# Mutating a nanobody against phosphoribosylaminoimidazolesuccinocarboxamide synthase

Target, phosphoribosylaminoimidazolesuccinocarboxamide synthase: MVVKKAQPLAIECVVRGYLAGSGWKEYQKQGTVCGVSLPEGLENSSQLPDPIFTPATKAEEGHDENINFDEAVNIVGKNIAEQARELSIELYKRGRDHAAEKGIIIADTKFEFGIFEGELILIERC

Starting nanobody, numbered sequentially along the chain: EVQLVESGGGLVQPGGSLRLSCAASGRTDSTLRMGWYRQAPGKGRELVAGISVFLGSTGYADSVKGRFTISRDNAKNTLYLQMNSLRPEDTAVYYCAFIDPSSRRLSWNHPDYWGQGTLVTVSS

Structure prediction before any mutation:
């Protein structure tokens, strides 16, 4: 039996609905998160006006680092980066809306994607 | 499980209009994307119009922009395609399709659920 595996993308696909963690620290320094301009006056744990795509590297040593969209394009290609951004936001919003029905807040979500037979897929996780 | 049933096809003159309907039943609350596809005789199936449910956006093939409008009625669980200014090259079997994230293939090229199709013929 041959088990086929997706080739994982070399970026982490993170969507943020709230300004926290590394996103908050980046906002404090420069008013942006992963190159996305945000309104003035946001505070730690503020809900964002719209969810944002905030990709990161997968570090071999040290920590993953937040990158902007153009850097994500350089790593995985424009077509794949655009699809991953759109799909990540779609999946985040779906999960947020489902959780909200149960009184649960999802501040952010990290998605794992890969390439299988030339197409982007969501990698199954434990 | 989702079941899709198209209706509204028929014979129409060039320049005419038709409205296609797709009645959905089953578990549709998780559907990520919905679309209309068409297949002309001797050709492959092509995406005509699509909705991204959670982005609230729509997209169209260049050949139908400005003439076709995709919409949905959540209360009736129905997807629509309004087709105006019809041309002979719009003649095809039209299919409704839904994309569900549980399949992991989250591509417009691989919808998870298809209807049976409805024939649209545009002829003098």
């Amino acid at each position: 039996m041959v088990v086929k595996k997706a080739q994982p993308l070399a970026i982490e696909c993170v969507v943020r609905g709230y300004l926290a963690g590394s996103g908050w620290k980046e906002y404090q320094k420069q008013g942006t998160v992963c190159g996305v301009s945000l309104p003035e006056g946001l505070e730690n744990s503020s809900q964002l006006p719209d969810p944002i795509f905030t990709p990161a590297t997968k570090a071999e040593e040290g920590h993953d680092e937040n990158i902007n969209f153009d850097e994500a394009v350089n790593i995985v290609g424009k077509n794949i980066a655009e699809q991953a951004r759109e799909l990540s936001i779609e999946l985040y919003k779906r999960g947020r809306d489902h959780a909200a029905e149960k009184g649960i807040i999802i501040a952010d979500t990290k998605f794992e994607f890969g390439i299988f037979e030339g197409e982007l897929i969501l990698i199954e996780r434990c | 499980e989702v079941q899709l049933v198209e209706s509204g096809g028929g014979l129409v003159q060039p320049g005419g209009s038709l409205r296609l309907s797709c009645a959905a039943s089953g578990r549709t609350d998780s559907t990520l994307r919905m679309g209309w596809y068409r297949q002309a005789p001797g050709k492959g199936r092509e995406l005509v119009a699509g909705i991204s449910v959670f982005l609230g956006s729509t997209g169209y093939a260049d050949s139908v922009k400005g003439r076709f409008t995709i919409s949905r009625d959540n209360a009736k669980n129905t997807l629509y395609l309004q087709m105006n200014s019809l041309r002979p090259e719009d003649t095809a079997v039209y299919y409704c399709a839904f994309i569900d994230p549980s399949s992991r293939r989250l591509s417009w090229n691989h919808p998870d659920y298809w209807g049976q199709g409805t024939l649209v013929t545009v002829s003098s």

All structures and effects described here were predicted by computation and judged at the binding interface, not measured.

## S52T/S107R

The nanobody mutant S52T/S107R was predicted to be very harmful compared with the starting design, the first incumbent. S52 in CDR2 had formed a hydrogen bond to E90 on a target helix, and S107 in CDR3 had formed one to E119 on a target strand. The mutant could not be placed reliably on the target. Threonine retains a hydroxyl but adds a branch, while arginine complements glutamate but needs far more room than serine. Either might have disturbed a short-range bond, and the pair did not reveal which.

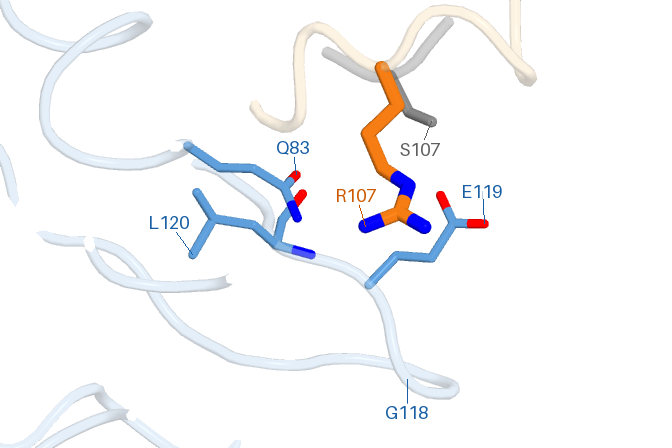
S107R laid onto the incumbent's pose near target Q83, G118, E119 and L120, with the old side chain gray, the new one orange and target residues blue. The close-ups each come from a single predicted structure, whose polar contacts are dashed; the text follows the consensus of the predictions, so the two can differ.

## R105G

R105G was also predicted to be very harmful. R105 in CDR3 had made a salt bridge with E117 in a target loop, and with glycine there, no dependable binding geometry emerged. Glycine removes the positive charge and makes the backbone more flexible, so the cost may have reflected both a lost ion pair and a looser CDR3.

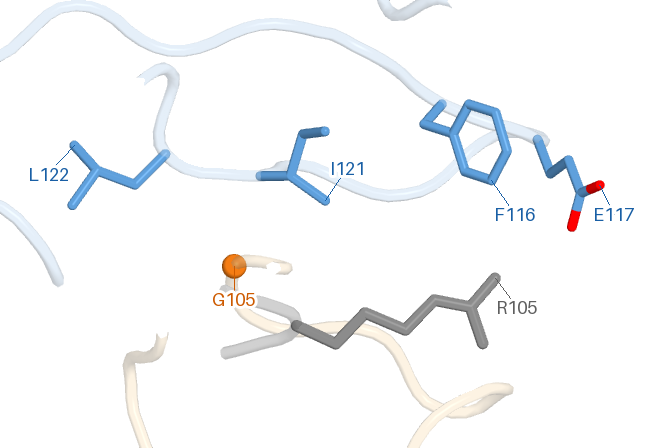
R105G beside target F116, E117, I121 and L122.

## L32H

For L32H, the prediction was a strongly harmful effect. L32 in CDR1 had rested against E90 and L91 on the target helix, whereas the histidine mutant had no well-defined position. A flat, polar ring was probably a poor substitute for an aliphatic side chain lying against another leucine.

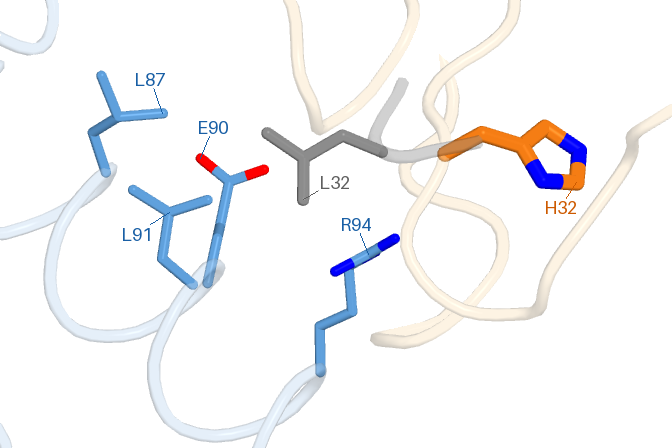
L32H overlaid on the incumbent's pose, with target L87, E90, L91 and R94.

## S52D/L55I

The CDR2 mutant S52D/L55I was predicted to be highly harmful. The incumbent used S52 to hydrogen-bond with target E90 and L55 to cover target E86, I89 and E90, but the mutant's placement was uncertain. Aspartate would bring a negative charge close to the glutamates, making repulsion a plausible cause. Isoleucine, which branches nearer the backbone than leucine, could also have fitted poorly.

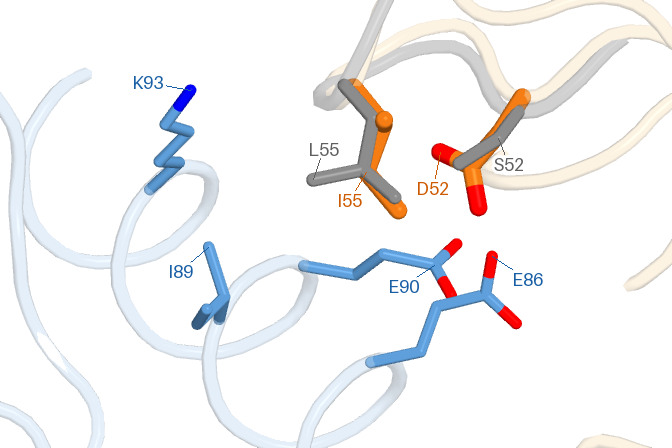
S52D/L55I set on the incumbent's pose, with target E86, I89, E90 and K93.

## L55H/P101Q

L55H/P101Q likewise proved very harmful in the prediction. It replaced the CDR2 leucine on the target helix and the CDR3 proline that lay against target R94, and it yielded no trustworthy complex. Both mutations traded nonpolar surface for polar groups, and losing proline would also free the loop's backbone. Their separate effects remained unknown.

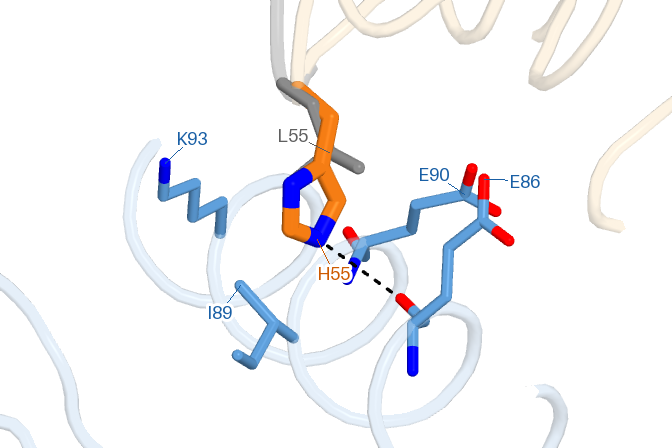
L55H near target E86, I89, E90 and K93.

## R33L/N109G

A large harmful effect was predicted for R33L/N109G. R33 in CDR1 had formed salt bridges with target E86 and E90 and touched target L87, while N109 in CDR3 had hydrogen-bonded to target E119. The mutant found no convincing orientation. Leucine cannot pair with a carboxylate and glycine has no side chain to offer, so acidic residues in both regions presumably lost a partner.

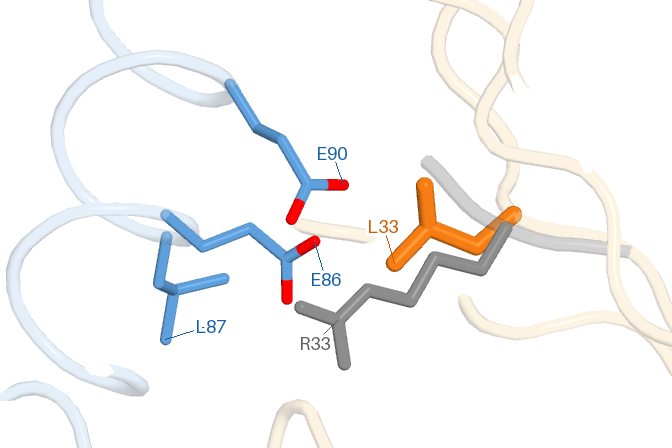
R33L superimposed on the incumbent's pose, beside target E86, L87 and E90.

## L32K

L32K was predicted to be severely harmful. The CDR1 leucine's fit against target E90 and L91 gave way to an unresolved binding mode. Although E90 offered an opposite charge, lysine's ammonium group is costly to bury. As with histidine, the result suggested that nonpolar packing mattered most here.

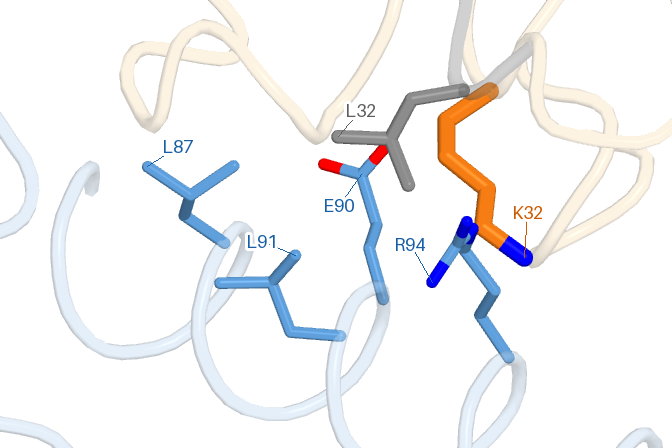
L32K placed on the incumbent's pose among target L87, E90, L91 and R94.

## R104L

The prediction for R104L was again very harmful, and the complex could not be modelled with confidence. R104 in CDR3 had joined L122 on a target strand through a hydrogen bond between their backbones. Leucine can make the same bond, so this contact did not explain the result. The arginine may have supported the loop's shape or supplied useful charge near an acidic surface.

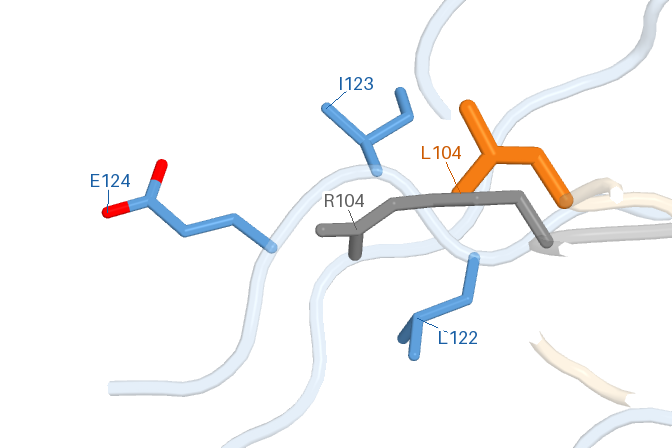
R104L alongside target L122, I123 and E124.

## R33I/L55K

R33I/L55K was predicted to be strongly harmful, with no reliable placement of the nanobody. Isoleucine in CDR1 could not reproduce R33's salt bridges to target E86 and E90. Lysine in CDR2 added a positive charge nearby, but at the expense of L55, which had covered those glutamates and target I89. Moving the charge evidently did not preserve the interface, although neither mutation could be blamed alone.

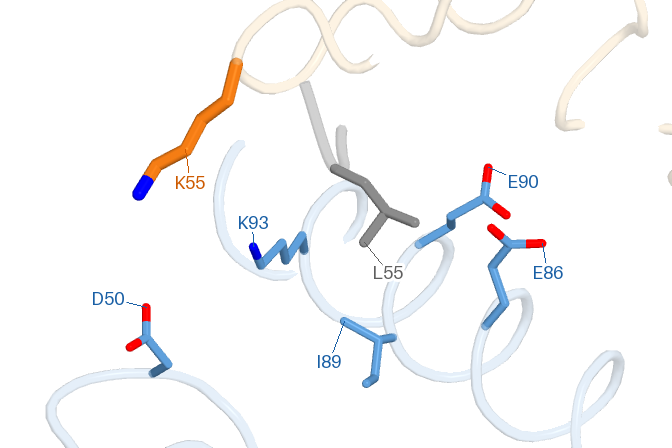
L55K laid onto the incumbent's pose, with target D50, E86, I89, E90 and K93.

## S30G

S30G was predicted to be helpful, and this mutant became the incumbent. Position 30 in CDR1 hydrogen-bonded to target R94 through its backbone both before and after the mutation, so the serine hydroxyl was not needed for that bond. The unchanged contact did not account for the gain. Glycine may have let the loop adopt a less strained conformation.

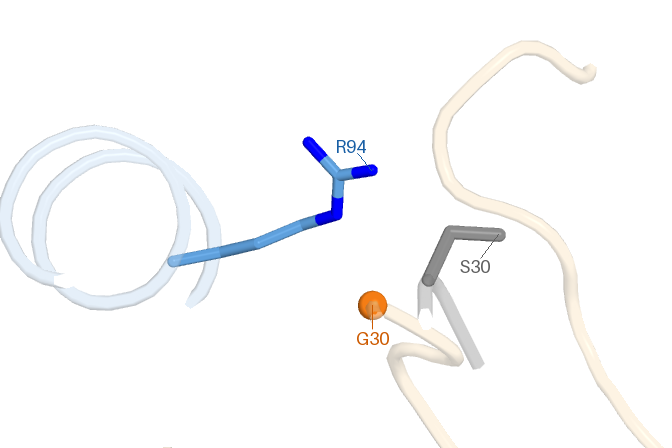
S30G next to target R94.

## F54Y/L106M

Added to S30G, F54Y/L106M was predicted to be helpful, and both mutations were carried forward. F54 in CDR2 had lain against target K93 and R94, and tyrosine kept those contacts while reaching target D97 as well. In CDR3, L106 had touched target L87 and L122, and methionine extended this patch to target L91. The nanobody's D29 also gained a backbone hydrogen bond to target H98.

Each mutation preserved the character of its position while adding reach. Tyrosine's hydroxyl plausibly suited the charged surroundings of the ring, and flexible methionine could settle among the leucines. The benefit could not be assigned to either one.

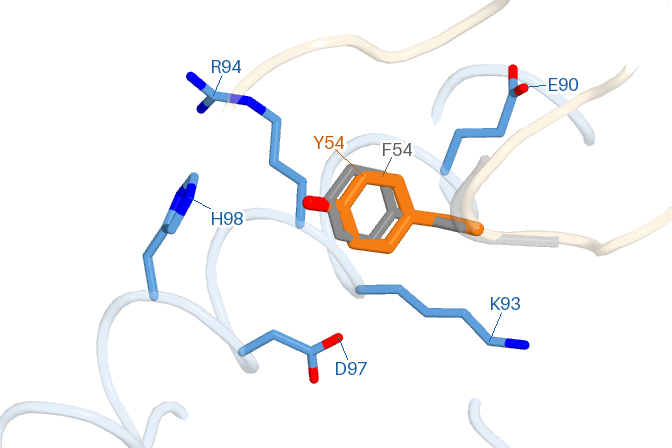
F54Y with target E90, K93, R94, D97 and H98.

## S52K

The prediction for S52K was helpful too, making this mutant the next incumbent. Serine's hydrogen bond to target E90 was replaced by a lysine that lay along target E86 and formed a salt bridge with it. Elsewhere, R104 gained packing against target L122, while D29 lost its bond to target H98 and L55 drew away from target I89.

The new ion pair probably outweighed those losses. Position 52 thus did not require a small residue. A long, positive side chain could reach E86, which the threonine and aspartate in the earlier double mutants could not have done in the same way.

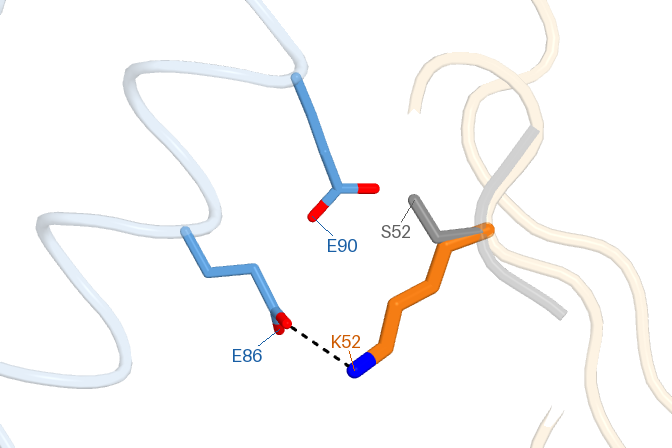
S52K beside target E86 and E90.

## L32S/S107A

Against the new incumbent, L32S/S107A was predicted to be very harmful. L32 in CDR1 had by now nestled against target E90, L91 and R94, but serine only grazed E90. In CDR3, alanine lost S107's hydrogen bond and scarcely reached target E119. R105 gained a salt bridge to E119, while Y54 lost a backbone hydrogen bond to target K93 and R104 lost its packing against target L122. The added ion pair apparently could not offset the thinner contact along both helix and strand.

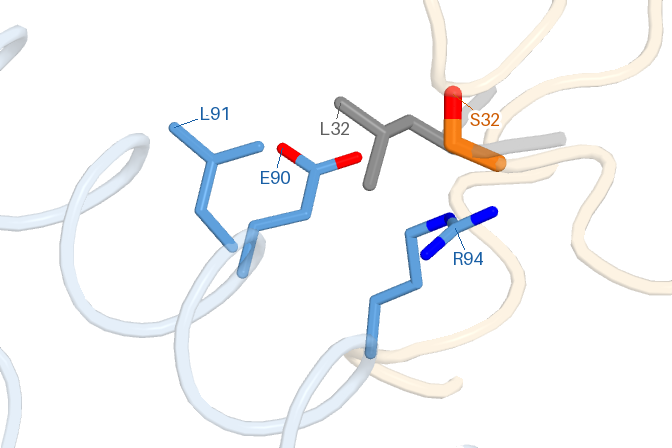
L32S facing target E90, L91 and R94.

## D29L/L32E

The CDR1 mutant D29L/L32E was predicted to be highly harmful and gave no credible arrangement of the complex. D29 had only brushed target H98, whereas L32 had been seated against target E90, L91 and R94. Glutamate at 32 would put a negative charge beside E90 and remove nonpolar surface from L91. Given the other results at that position, L32E was the likelier cause, though D29L was not tested alone.

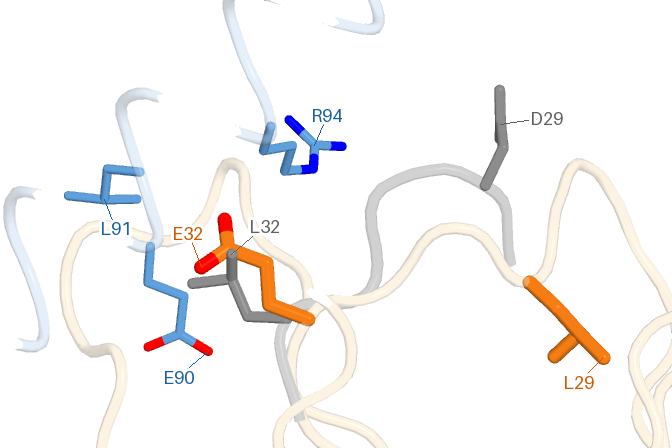
D29L/L32E with target E90, L91 and R94.

## L32Q

L32Q was predicted to be very harmful, so the incumbent stood. Glutamine in CDR1 still touched target E90 and R94 and added a hydrogen bond to the backbone of E90, but it gave up leucine's contact with target L91. L55 regained target I89. Meanwhile, R33 lost its salt bridge to target E86, Y54 its backbone bond to target K93, and R104 its packing against target L122. A new hydrogen bond seemed poor compensation for losing hydrophobic contact and unsettling all three loops.

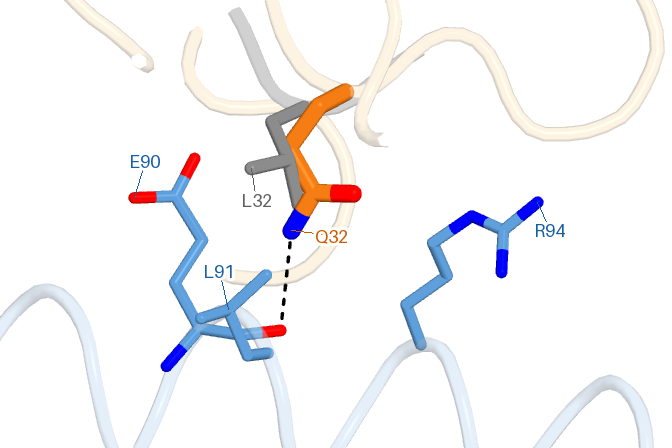
L32Q against target E90, L91 and R94.

## The final design

The best design was S30G/S52K/F54Y/L106M. It was predicted to be far better than the starting nanobody, with a confidently modelled interface.

Final nanobody: EVQLVESGGGLVQPGGSLRLSCAASGRTDGTLRMGWYRQAPGKGRELVAGIKVYLGSTGYADSVKGRFTISRDNAKNTLYLQMNSLRPEDTAVYYCAFIDPSSRRMSWNHPDYWGQGTLVTVSS

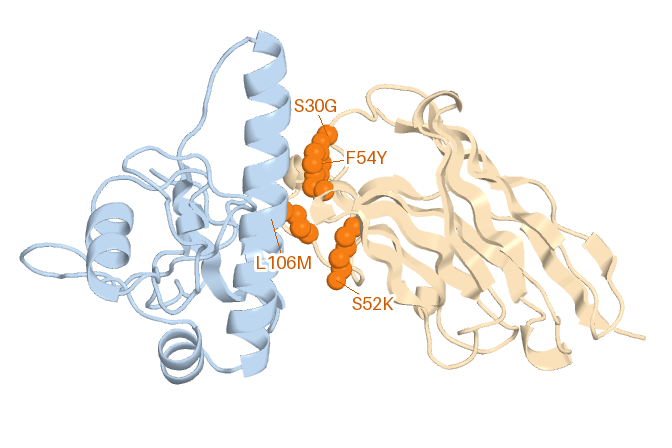
The final complex, with the target pale blue, the nanobody pale orange and side chains that differ from the start shown as orange spheres.

## What the predictions favored

The predictions favored a binder that met the target's leucines with nonpolar side chains and its glutamates with positive charges or hydrogen-bond donors. Nanobody L32 lay against target L91, and M106 against target L87, L91 and L122. R33 and K52 served the acidic helix patch at E86 and E90, R105 paired with target E117, and S107, N109 and H110 hydrogen-bonded to target E119.

Around these contacts, the preferred design had glycine at 30, an aromatic Y54 over target K93, R94 and D97, and nonpolar L55 and P101 against the helix. It kept arginine at 104, whose backbone paired with target L122.

The clearest changes to avoid were polar or charged residues at 32, glycine at 105 and leucine at 104. Evidence from double mutants also argued, less firmly, against an acid at 52, removal of the charge at 33, replacement of L55 or P101, and changes to the small polar residues facing target E119.